Fitting an Antibody to a Mixed Polar and Greasy Patch on a Bacterial Dehydrogenase

The site on this bacterial short chain dehydrogenase posed a problem of mixed chemistry. Leucines and a valine lay beside charged side chains and loop backbone, so a binder had to cover nonpolar surface without leaving polar groups unpaired. All structures and binding effects described here were computed by a model, and none was measured.

The target sequence was: MPDKVYVITGPTSGFGRRTALELAEHGTVVLVGRNAAKLDDVRSSIEGRGGKAVSVLCDLSDLTSVRRAVAQITELGLPITGVLNNAGIFPNRPGTNALG

The starting antibody Fv was: VH: QVQLQQPGAELVKPGASVKLSCKASGYTFIYFNLNWVKQRPGQGLEWIGNIYPRDGETNYNEKFKRKATLTVDTSSSTAYMQLSSLTSDDSAVYYCVRYHRLLPWGFYWGQGTLVTVSA VL: DIVMTQAAPSVSVTPGESVSISCRSSKSFLSSKSRETPYWFLQRPGQSPQLLIYRKYTRDSGVPDRFSGSGSGTAFTLRISRVEAEDVGVYYCLQGYDGLLTFGAGTKLELK

Backbone model:
């Protein structure tokens, strides 16, 4: 049974956090954001519910940061199922690798 | 799904070399370090080293730096460990192990290869 | 280098009771990231190690909830409640935070 993998930007508060927690019931969630401590909080919440999550540090206003994040996500070696762009910068389309 | 296939046993003579294989399947081979671990009969686990298949970069435990050589063949998704100048101390089970720090649930072990060094 | 220390080489427990296995990491590089370690593995006789716990307290899929991990700072504990015969084997703590693997010496669980 292949696990689904979702990339979500803006996962640390409000709608994005609720969405990340809900997606984690259906697959592994790659949490993309600029605040490491807040990302760790969301990851810990997901793991406390039995889910799987990876934190990727990224400042979406900084192209160098975006390029590093794309490389890090690529090097996870995960087949991306879908991308949810809660931060408003990337396309929100299923089955598309948002950062690559 | 993820599998690390190792031959079950190798019988070798003292002073010779042996090349152990670990064939990976079920994941994208080049993005995951492959680690090698030694376990003598009735003893604990010792990390030998790892290799990152994408670029061939290796890290070795200092104890094994002159004993083991790690390589990969990315076209066949196979990792290798060559053990040189074999002695009875090298008689052990050798595991290949997939580990990625950011994917801790993806920690997988091969079945191990029993190497017996015997005159 | 990180050192992982399991001070007890063995523990004995009556079936159905609980047991704890201890592991300590060296202090040199685990302080602020201690929640990323350790892993706990069980090696049953004749088998490869099986992952039980990662990130200190997160159970791997399919691991019974009678296995739990805890810890503070550099001291970590695996607790096994309602011990069963299938739990017999050697328990290893492990860290891999720096990309290099460091094992404890192992703690053998025996039934009384």
């Amino acid at each position: 049974m292949p696990d689904k993998v979702y990339v979500i930007t803006g996962p640390t508060s409000g709608f994005g956090r609720r969405t990340a927690l809900e997606l984690a019931e259906h697959g592994t969630v790659v949490l993309v954001g600029r605040n490491a401590a807040k990302l760790d909080d969301v990851r810990s919440s997901i793991e406390g519910r039995g889910g799987k999550a990876v934190s990727v540090l990224c400042d979406l206003s900084d192209l160098t940061s975006v390029r590093r994040a794309v490389a890090q996500i690529t090097e996870l070696g995960l087949p991306i199922t879908g991308v949810l762009n809660n931060a408003g910068i990337f396309p929100n389309r299923p089955g598309t690798n948002a950062l690559g | 799904q993820v599998q690390l296939q190792q031959p079950g046993a190798e019988l070798v003579k003292p002073g010779a070399s042996v090349k152990l294989s670990c064939k990976a399947s079920g994941y994208t081979f080049i993005y995951f370090n492959l680690n090698w671990v030694k376990q003598r009969p009735g003893q604990g686990l010792e990390w030998i080293g790892n290799i990152y298949p994408r670029d061939g970069e290796t890290n070795y435990n200092e104890k094994f730096k002159r004993k083991a050589t790690l390589t990969v063949d990315t076209s066949s998704s196979t990792a290798y460990m060559q053990l040189s100048s074999l002695t009875s101390d090298d008689s052990a089970v050798y595991y290949c192990v997939r580990y990625h720090r950011l994917l801790p649930w993806g920690f997988y072990w091969g079945q191990g290869t029993l190497v017996t060094v015997s005159a | 280098d990180i050192v992982m220390t399991q001070a007890a080489p063995s523990v004995s427990v009556t079936p159905g009771e609980s047991v704890s296995i201890s592991c300590r990491s060296s202090k040199s590089f685990l302080s602020s990231k201690s929640r990323e370690t350790p892993y706990w593995f069980l090696q049953r006789p004749g088998q490869s190690p099986q992952l039980l716990i990662y990130r200190k307290y997160t159970r791997d899929s399919g691991v019974p909830d009678r296995f739990s991990g805890s810890g503070s700072g550099t001291a970590f504990t695996l607790r096994i409640s309602r011990v069963e015969a299938e739990d017999v084997g050697v328990y290893y703590c492990l860290q891999g935070y720096d990309g290099l693997l460091t094992f404890g010496a192992g703690t053998k669980l025996e039934l009384k």

Heavy and light chain residues carry the prefixes H: and L:, and target residues carry none. Numbering is sequential along each chain.

At the outset, H:L102, H:L103 and H:W105 in CDR-H3 covered V54, L76, L78 and their surroundings. H:R54 formed a salt bridge with E75, while on the light chain L:R35 paired with D40, L:E36 with R43 and L:R55 with E47. Each step was compared with the parent sequence, the best design up to that point.

The first step combined H:Y99S, H:L102Y and L:T58I, and predicted affinity went up. H:Y102 kept the leucine's contacts with Q72 and L76 but gave up V54, where H:L103 replaced H:W105. In CDR-L2, L:I58 rested against E47, which threonine had only grazed. Position H:99 made no steady contact before or after. H:H100 gained a hydrogen bond to the L76 backbone and H:R101 a salt bridge with E75, suggesting a better seated CDR-H3. No single mutation could be credited, and all three were carried forward.

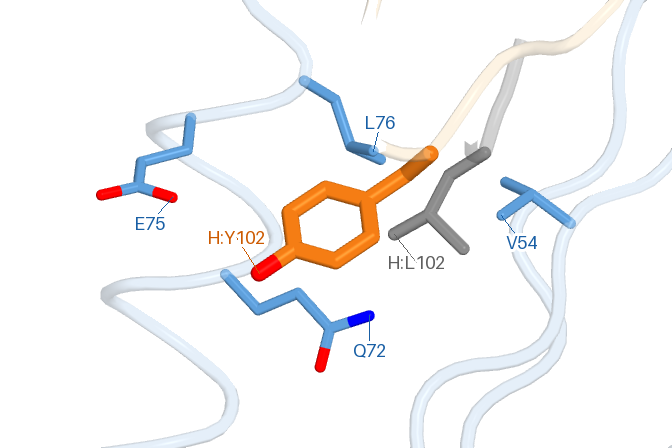
H:L102Y is shown near V54, Q72, E75 and L76, with the old side chain gray, the new one orange and target residues blue. The close-ups each come from a single predicted structure, whose polar contacts are dashed; the text follows the consensus of the predictions, so the two can differ.

The second step introduced H:Y31V, H:F32L and L:I58H, and the modelled hold on the target was far looser than the parent's. The complex could not be placed reliably. In CDR-H1, H:Y31 had lain across T74, E75 and G77, a span probably too wide for valine. H:F32 had only brushed L76 and G77, while the change at L:58 put a polar ring where isoleucine had met E47.

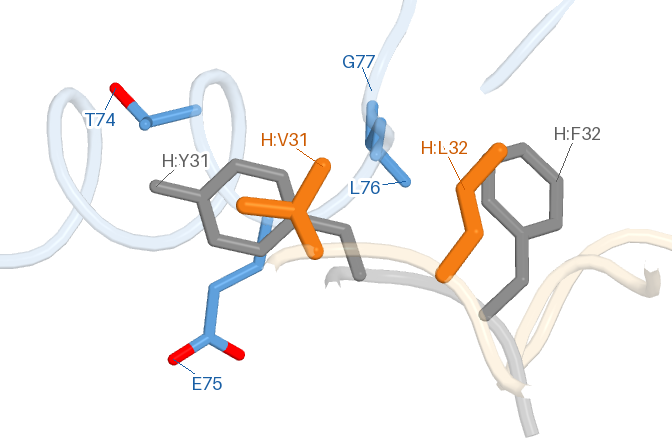
H:Y31V and H:F32L are shown with T74, E75, L76 and G77.

The third step made H:Y31R, H:F32Y and H:H100L, which by calculation appeared to compromise binding severely. No dependable binding geometry emerged. H:H100 had both touched L76 and hydrogen bonded to the backbone of E75 and L76. A leucine side chain cannot form such bonds, a plausible cost alongside the loss of the H:Y31 ring.

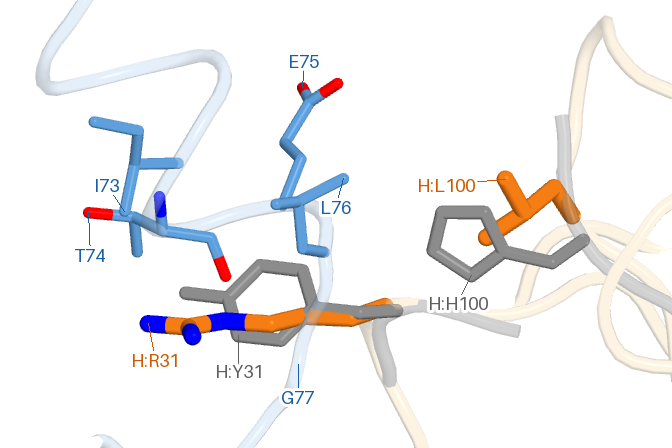
H:H100L and H:Y31R, laid onto the parent's pose, are shown with I73, T74, E75, L76 and G77.

After H:R54F, H:R101Y and H:Y102V in the fourth step, predicted binding was far worse than the parent's. Both arginines, one in CDR-H2 and one in CDR-H3, had formed salt bridges with E75, and neither aromatic replacement held any steady contact. H:V102 retained L76 but lost Q72. Stripping both positive partners from the carboxylate was probably a large part of the penalty.

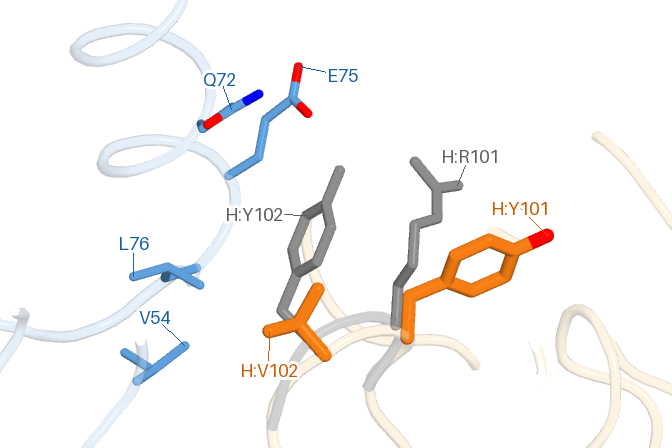
H:Y102V and H:R101Y are shown with V54, Q72, E75 and L76.

The binder of the fifth step, with H:Y31K, H:R54F and L:Y54M, was expected to bind much less avidly than the parent. Its position on the target was uncertain. Lysine offered a positive charge near E75, but evidently did not offset the combined loss of the tyrosine ring, the arginine and L:Y54, a framework residue that had skimmed E47, G51 and K52.

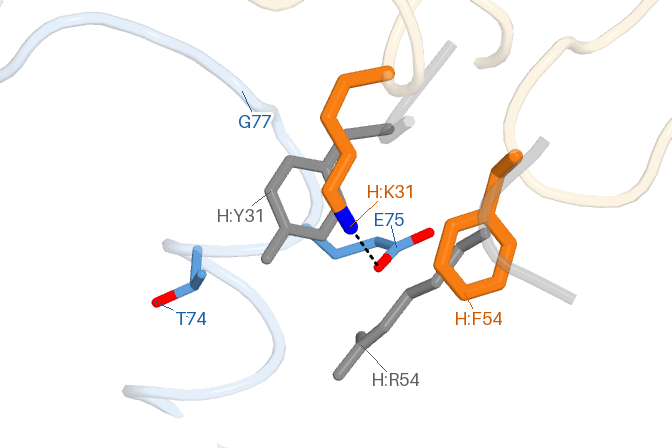
H:Y31K and H:R54F are shown with T74, E75 and G77.

The sixth step combined H:Y52Q, H:L103F and L:Y54D, and predicted affinity fell sharply. The model found no convincing arrangement. H:L103 had nestled among V54, L76 and L78, where a rigid ring may have fitted poorly. The two tyrosines had made only slight contact, H:Y52 with E75, but an aspartate at L:54 could also have been repelled by E47.

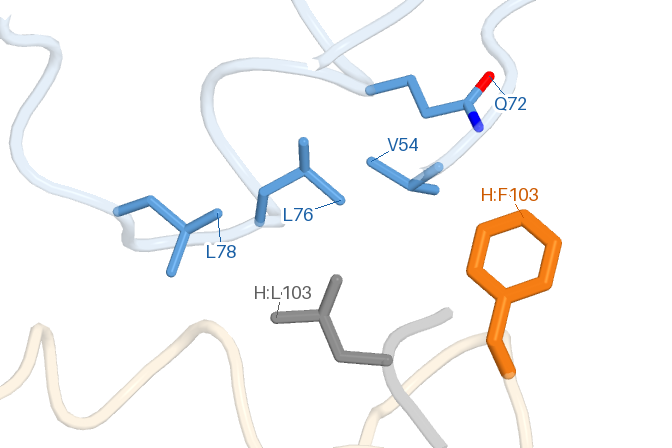
H:L103F, laid onto the parent's pose, is shown with V54, Q72, L76 and L78.

With H:E57D, H:S99T and H:L103R in the seventh step, the computed grip was much looser than the parent's, and the complex could not be modelled with confidence. The first two changes were conservative and lay at positions without steady contacts. Suspicion therefore fell on H:R103, which would have brought a charge into a nonpolar cluster.

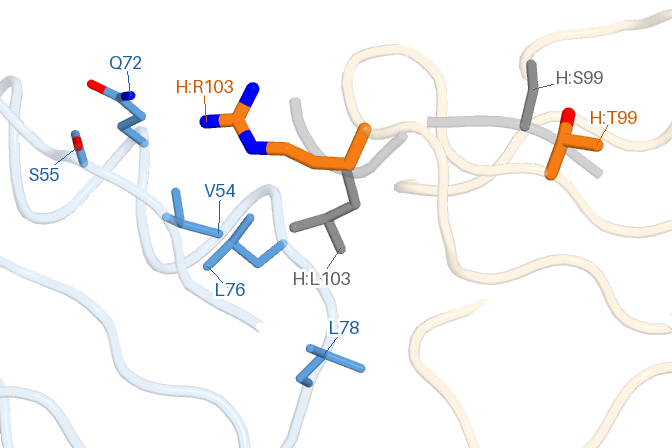
H:L103R and H:S99T are shown with V54, S55, Q72, L76 and L78.

The eighth step made H:F32M, H:H100F and H:Y102Q, which appeared to weaken binding in the model. H:M32 settled against G77 and H:F100 against L78, but the histidine's backbone hydrogen bonds were gone. H:Q102 kept L76 and lost Q72, and H:R101 no longer paired with E75. The new packing apparently did not repay these losses.

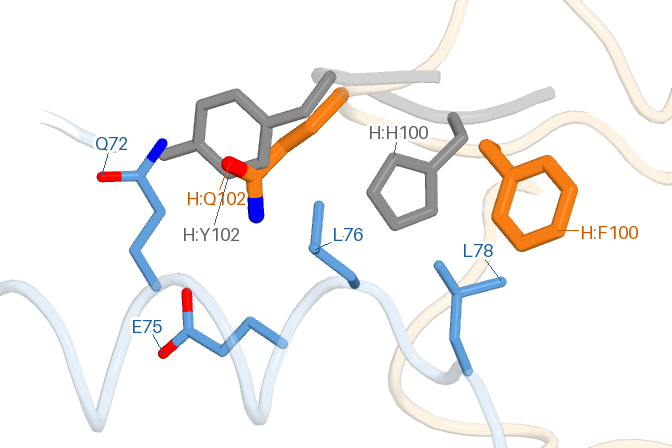
H:Y102Q and H:H100F are shown with Q72, E75, L76 and L78.

Following H:Y31R, H:R54S and L:R55F in the ninth step, computed binding was far poorer than the parent's, with no trustworthy placement. The mutations removed the ring over T74, E75 and G77, one arginine partner of E75, and the arginine paired with E47. Phenylalanine did eliminate a positive charge close to R43, but any benefit seemed to be overwhelmed.

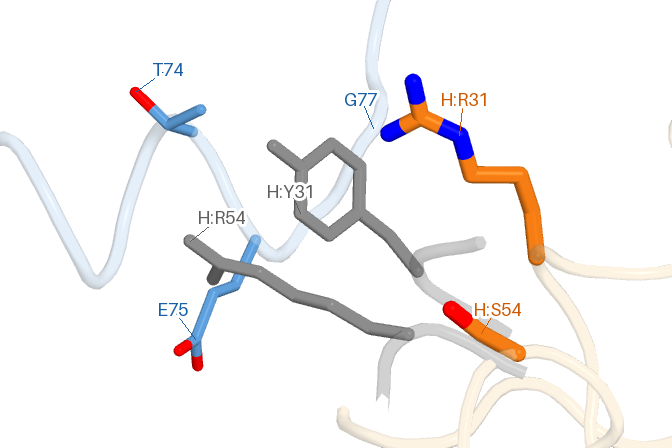
H:Y31R and H:R54S are shown with T74, E75 and G77.

The binder of the tenth step, with H:L103M and L:R35N, was expected to bind more avidly than the parent. H:M103 stayed on L76 and L78 and yielded V54 to H:W105, while H:Y52 gained a hydrogen bond to E75. Methionine, nonpolar and flexible, may have suited the cluster better than the ring or charge tried earlier. In CDR-L1, L:R35 had already lost its pairing with D40, and asparagine made no steady contact either. Their separate effects were unknown, and both mutations were kept.

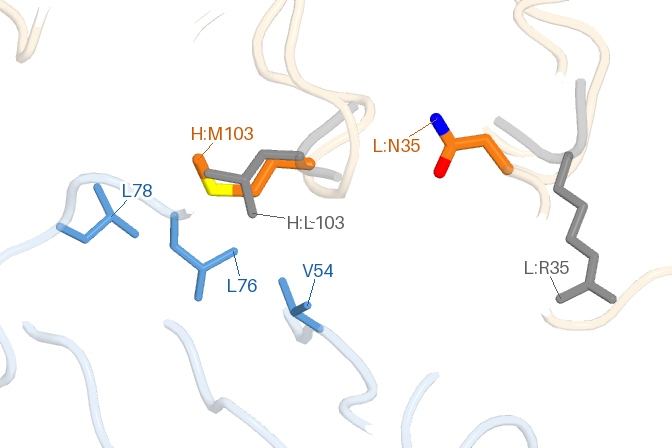
H:L103M and L:R35N are shown with the target's V54, L76 and L78.

The eleventh step combined H:T28D, L:Y57S and L:D60N, and predicted affinity rose. H:T28 had hydrogen bonded to the G77 backbone, whereas H:D28 simply rested against that residue. Neither light chain position had steady contact before or after, and H:W105 picked up the target's T28. These contacts did not clearly explain the gain. All three mutations entered the parent sequence.

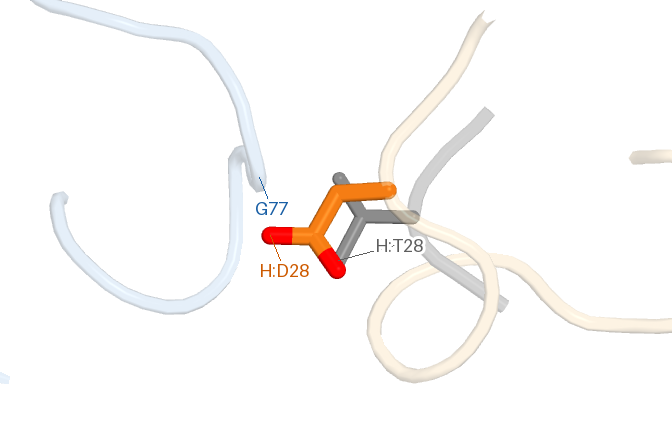
H:T28D is shown beside G77.

With H:F32Y, H:Y52R and L:Y54K in the twelfth step, the modelled hold was far looser than the parent's. H:R52 only grazed E75, as the tyrosine by then did, and H:Y32 and L:K54 made no steady contact. H:Y102 gained E75, but H:D28 left G77 and H:Y31 lost T74 and E75. Changes at marginal positions had apparently displaced CDR-H1, and the added charges formed no salt bridges.

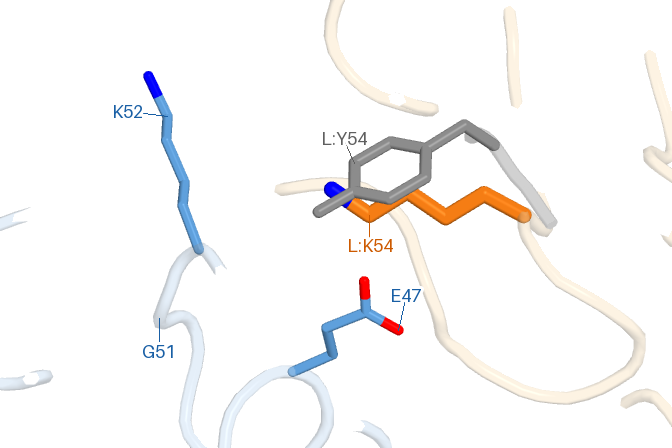
L:Y54K is shown with E47, G51 and K52.

The thirteenth step made L:Y54N and L:R55D, which by calculation appeared to damage binding badly. No reliable complex was obtained. L:R55 had lain against both R43 and E47 and paired with the latter. Aspartate would have faced E47 with a like charge and offered less surface, while asparagine removed the neighbouring ring.

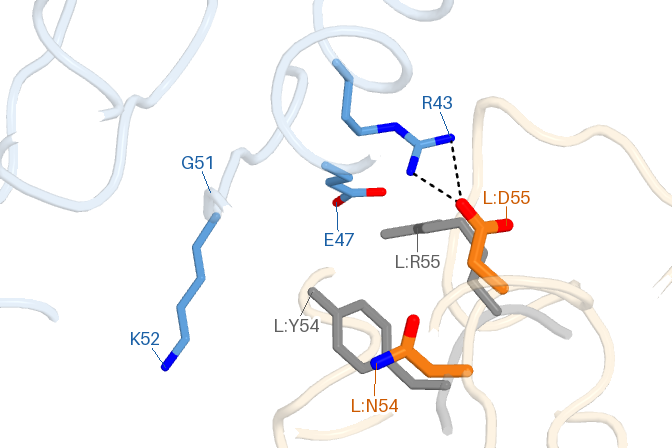
L:R55D and L:Y54N are shown with R43, E47, G51 and K52.

After H:F32S, L:Y54F and L:R55K in the fourteenth step, predicted binding was much worse than the parent's. L:K55 preserved the salt bridge with E47 but no longer packed against R43, although their like charges remained close. H:S32 and L:F54 lost the light contacts of their predecessors. Keeping the charge was thus insufficient here, and either arginine's shape or the two aromatic residues may have mattered.

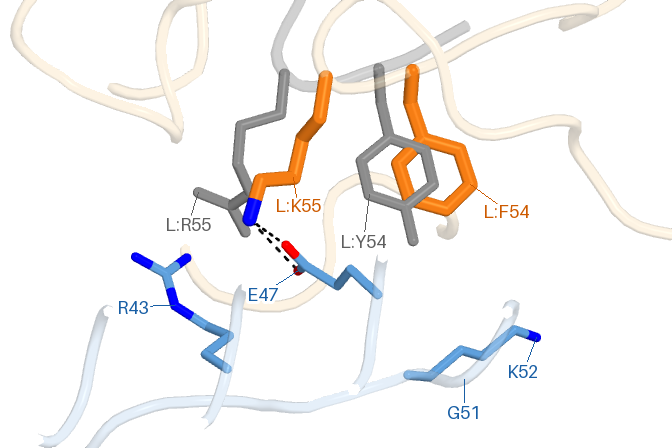
L:R55K and L:Y54F are shown with R43, E47, G51 and K52.

The binder of the fifteenth step, with H:D28E, H:Y52S and L:R55E, was expected to bind far less avidly than the parent. L:E55 formed a salt bridge with R43 but sat near E47, exchanging one repulsion for another and losing the packing against both. H:E28 kept G77, and H:S52 lost touch with E75. H:R54 added packing on E75, while H:W105 left the target's T28.

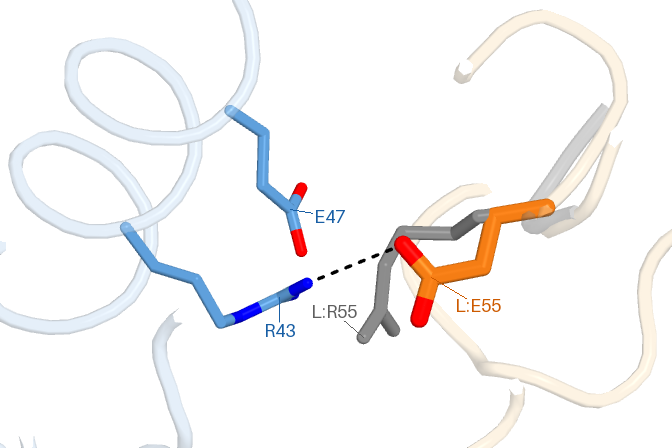
L:R55E is shown with R43 and E47.

The sixteenth step combined H:Y52N, H:Y102V and L:I58L, and predicted affinity dropped steeply. L:L58 still met E47, but H:N52 had no steady contact, and H:V102 lost Q72 and only skimmed V54 and L76. The H:R101 salt bridge also disappeared, as did the contacts of H:D28 with G77 and H:W105 with T28. The smaller heavy chain residues may have left their loops poorly supported.

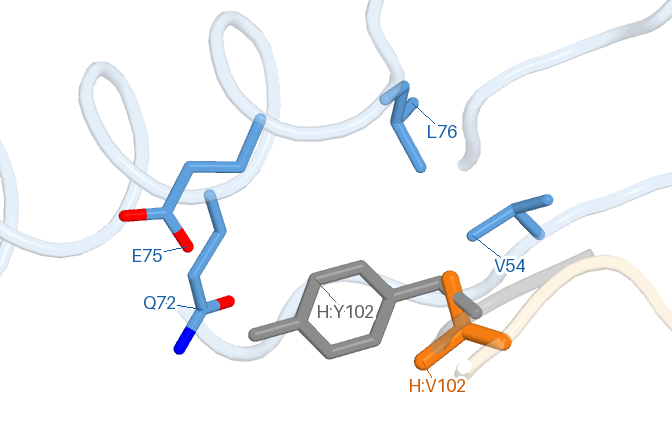
H:Y102V is shown with V54, Q72, E75 and L76.

The best design overall came from the eleventh step and carried H:T28D, H:Y99S, H:L102Y, H:L103M, L:R35N, L:Y57S, L:T58I and L:D60N. It was predicted to bind far better than the starting antibody, with a confidently modelled interface.

Its sequence was: VH: QVQLQQPGAELVKPGASVKLSCKASGYDFIYFNLNWVKQRPGQGLEWIGNIYPRDGETNYNEKFKRKATLTVDTSSSTAYMQLSSLTSDDSAVYYCVRSHRYMPWGFYWGQGTLVTVSA VL: DIVMTQAAPSVSVTPGESVSISCRSSKSFLSSKSNETPYWFLQRPGQSPQLLIYRKSIRNSGVPDRFSGSGSGTAFTLRISRVEAEDVGVYYCLQGYDGLLTFGAGTKLELK

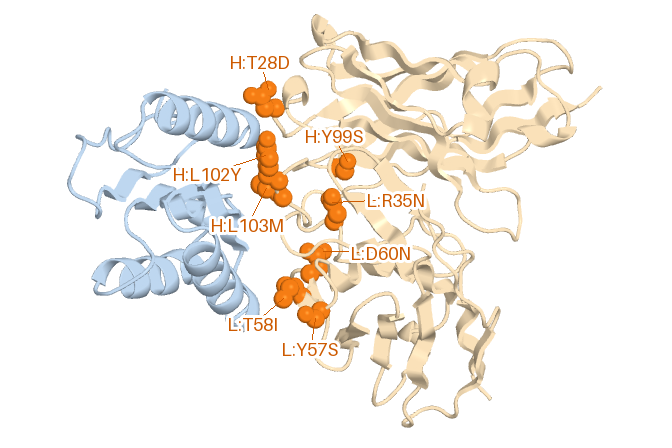
The whole final complex is shown with the target pale blue, the binder pale orange and side chains that differ from the start as orange spheres.

Because mutations always came in groups, the preferences at individual positions remained inferences. The predictions favored a binder built around E75 and L76, with arginines at H:54 and H:101 for the carboxylate and histidine at H:100 for the backbone. They favored tyrosine at H:31 across T74, E75 and G77, tyrosine at H:102 against Q72 and L76, and a flexible nonpolar residue at H:103 against L76 and L78. H:W105, never varied, covered T28 and K52 through V54, while L:R55 and L:I58 attended to E47. The changes to avoid were a ring or charge at H:103, small residues at H:102, removal of the partners of E75, and acids at L:55. Every variant that replaced H:F32, H:Y52 or L:Y54 also fared worse, so the predictions favored keeping these aromatic residues despite their slight contacts.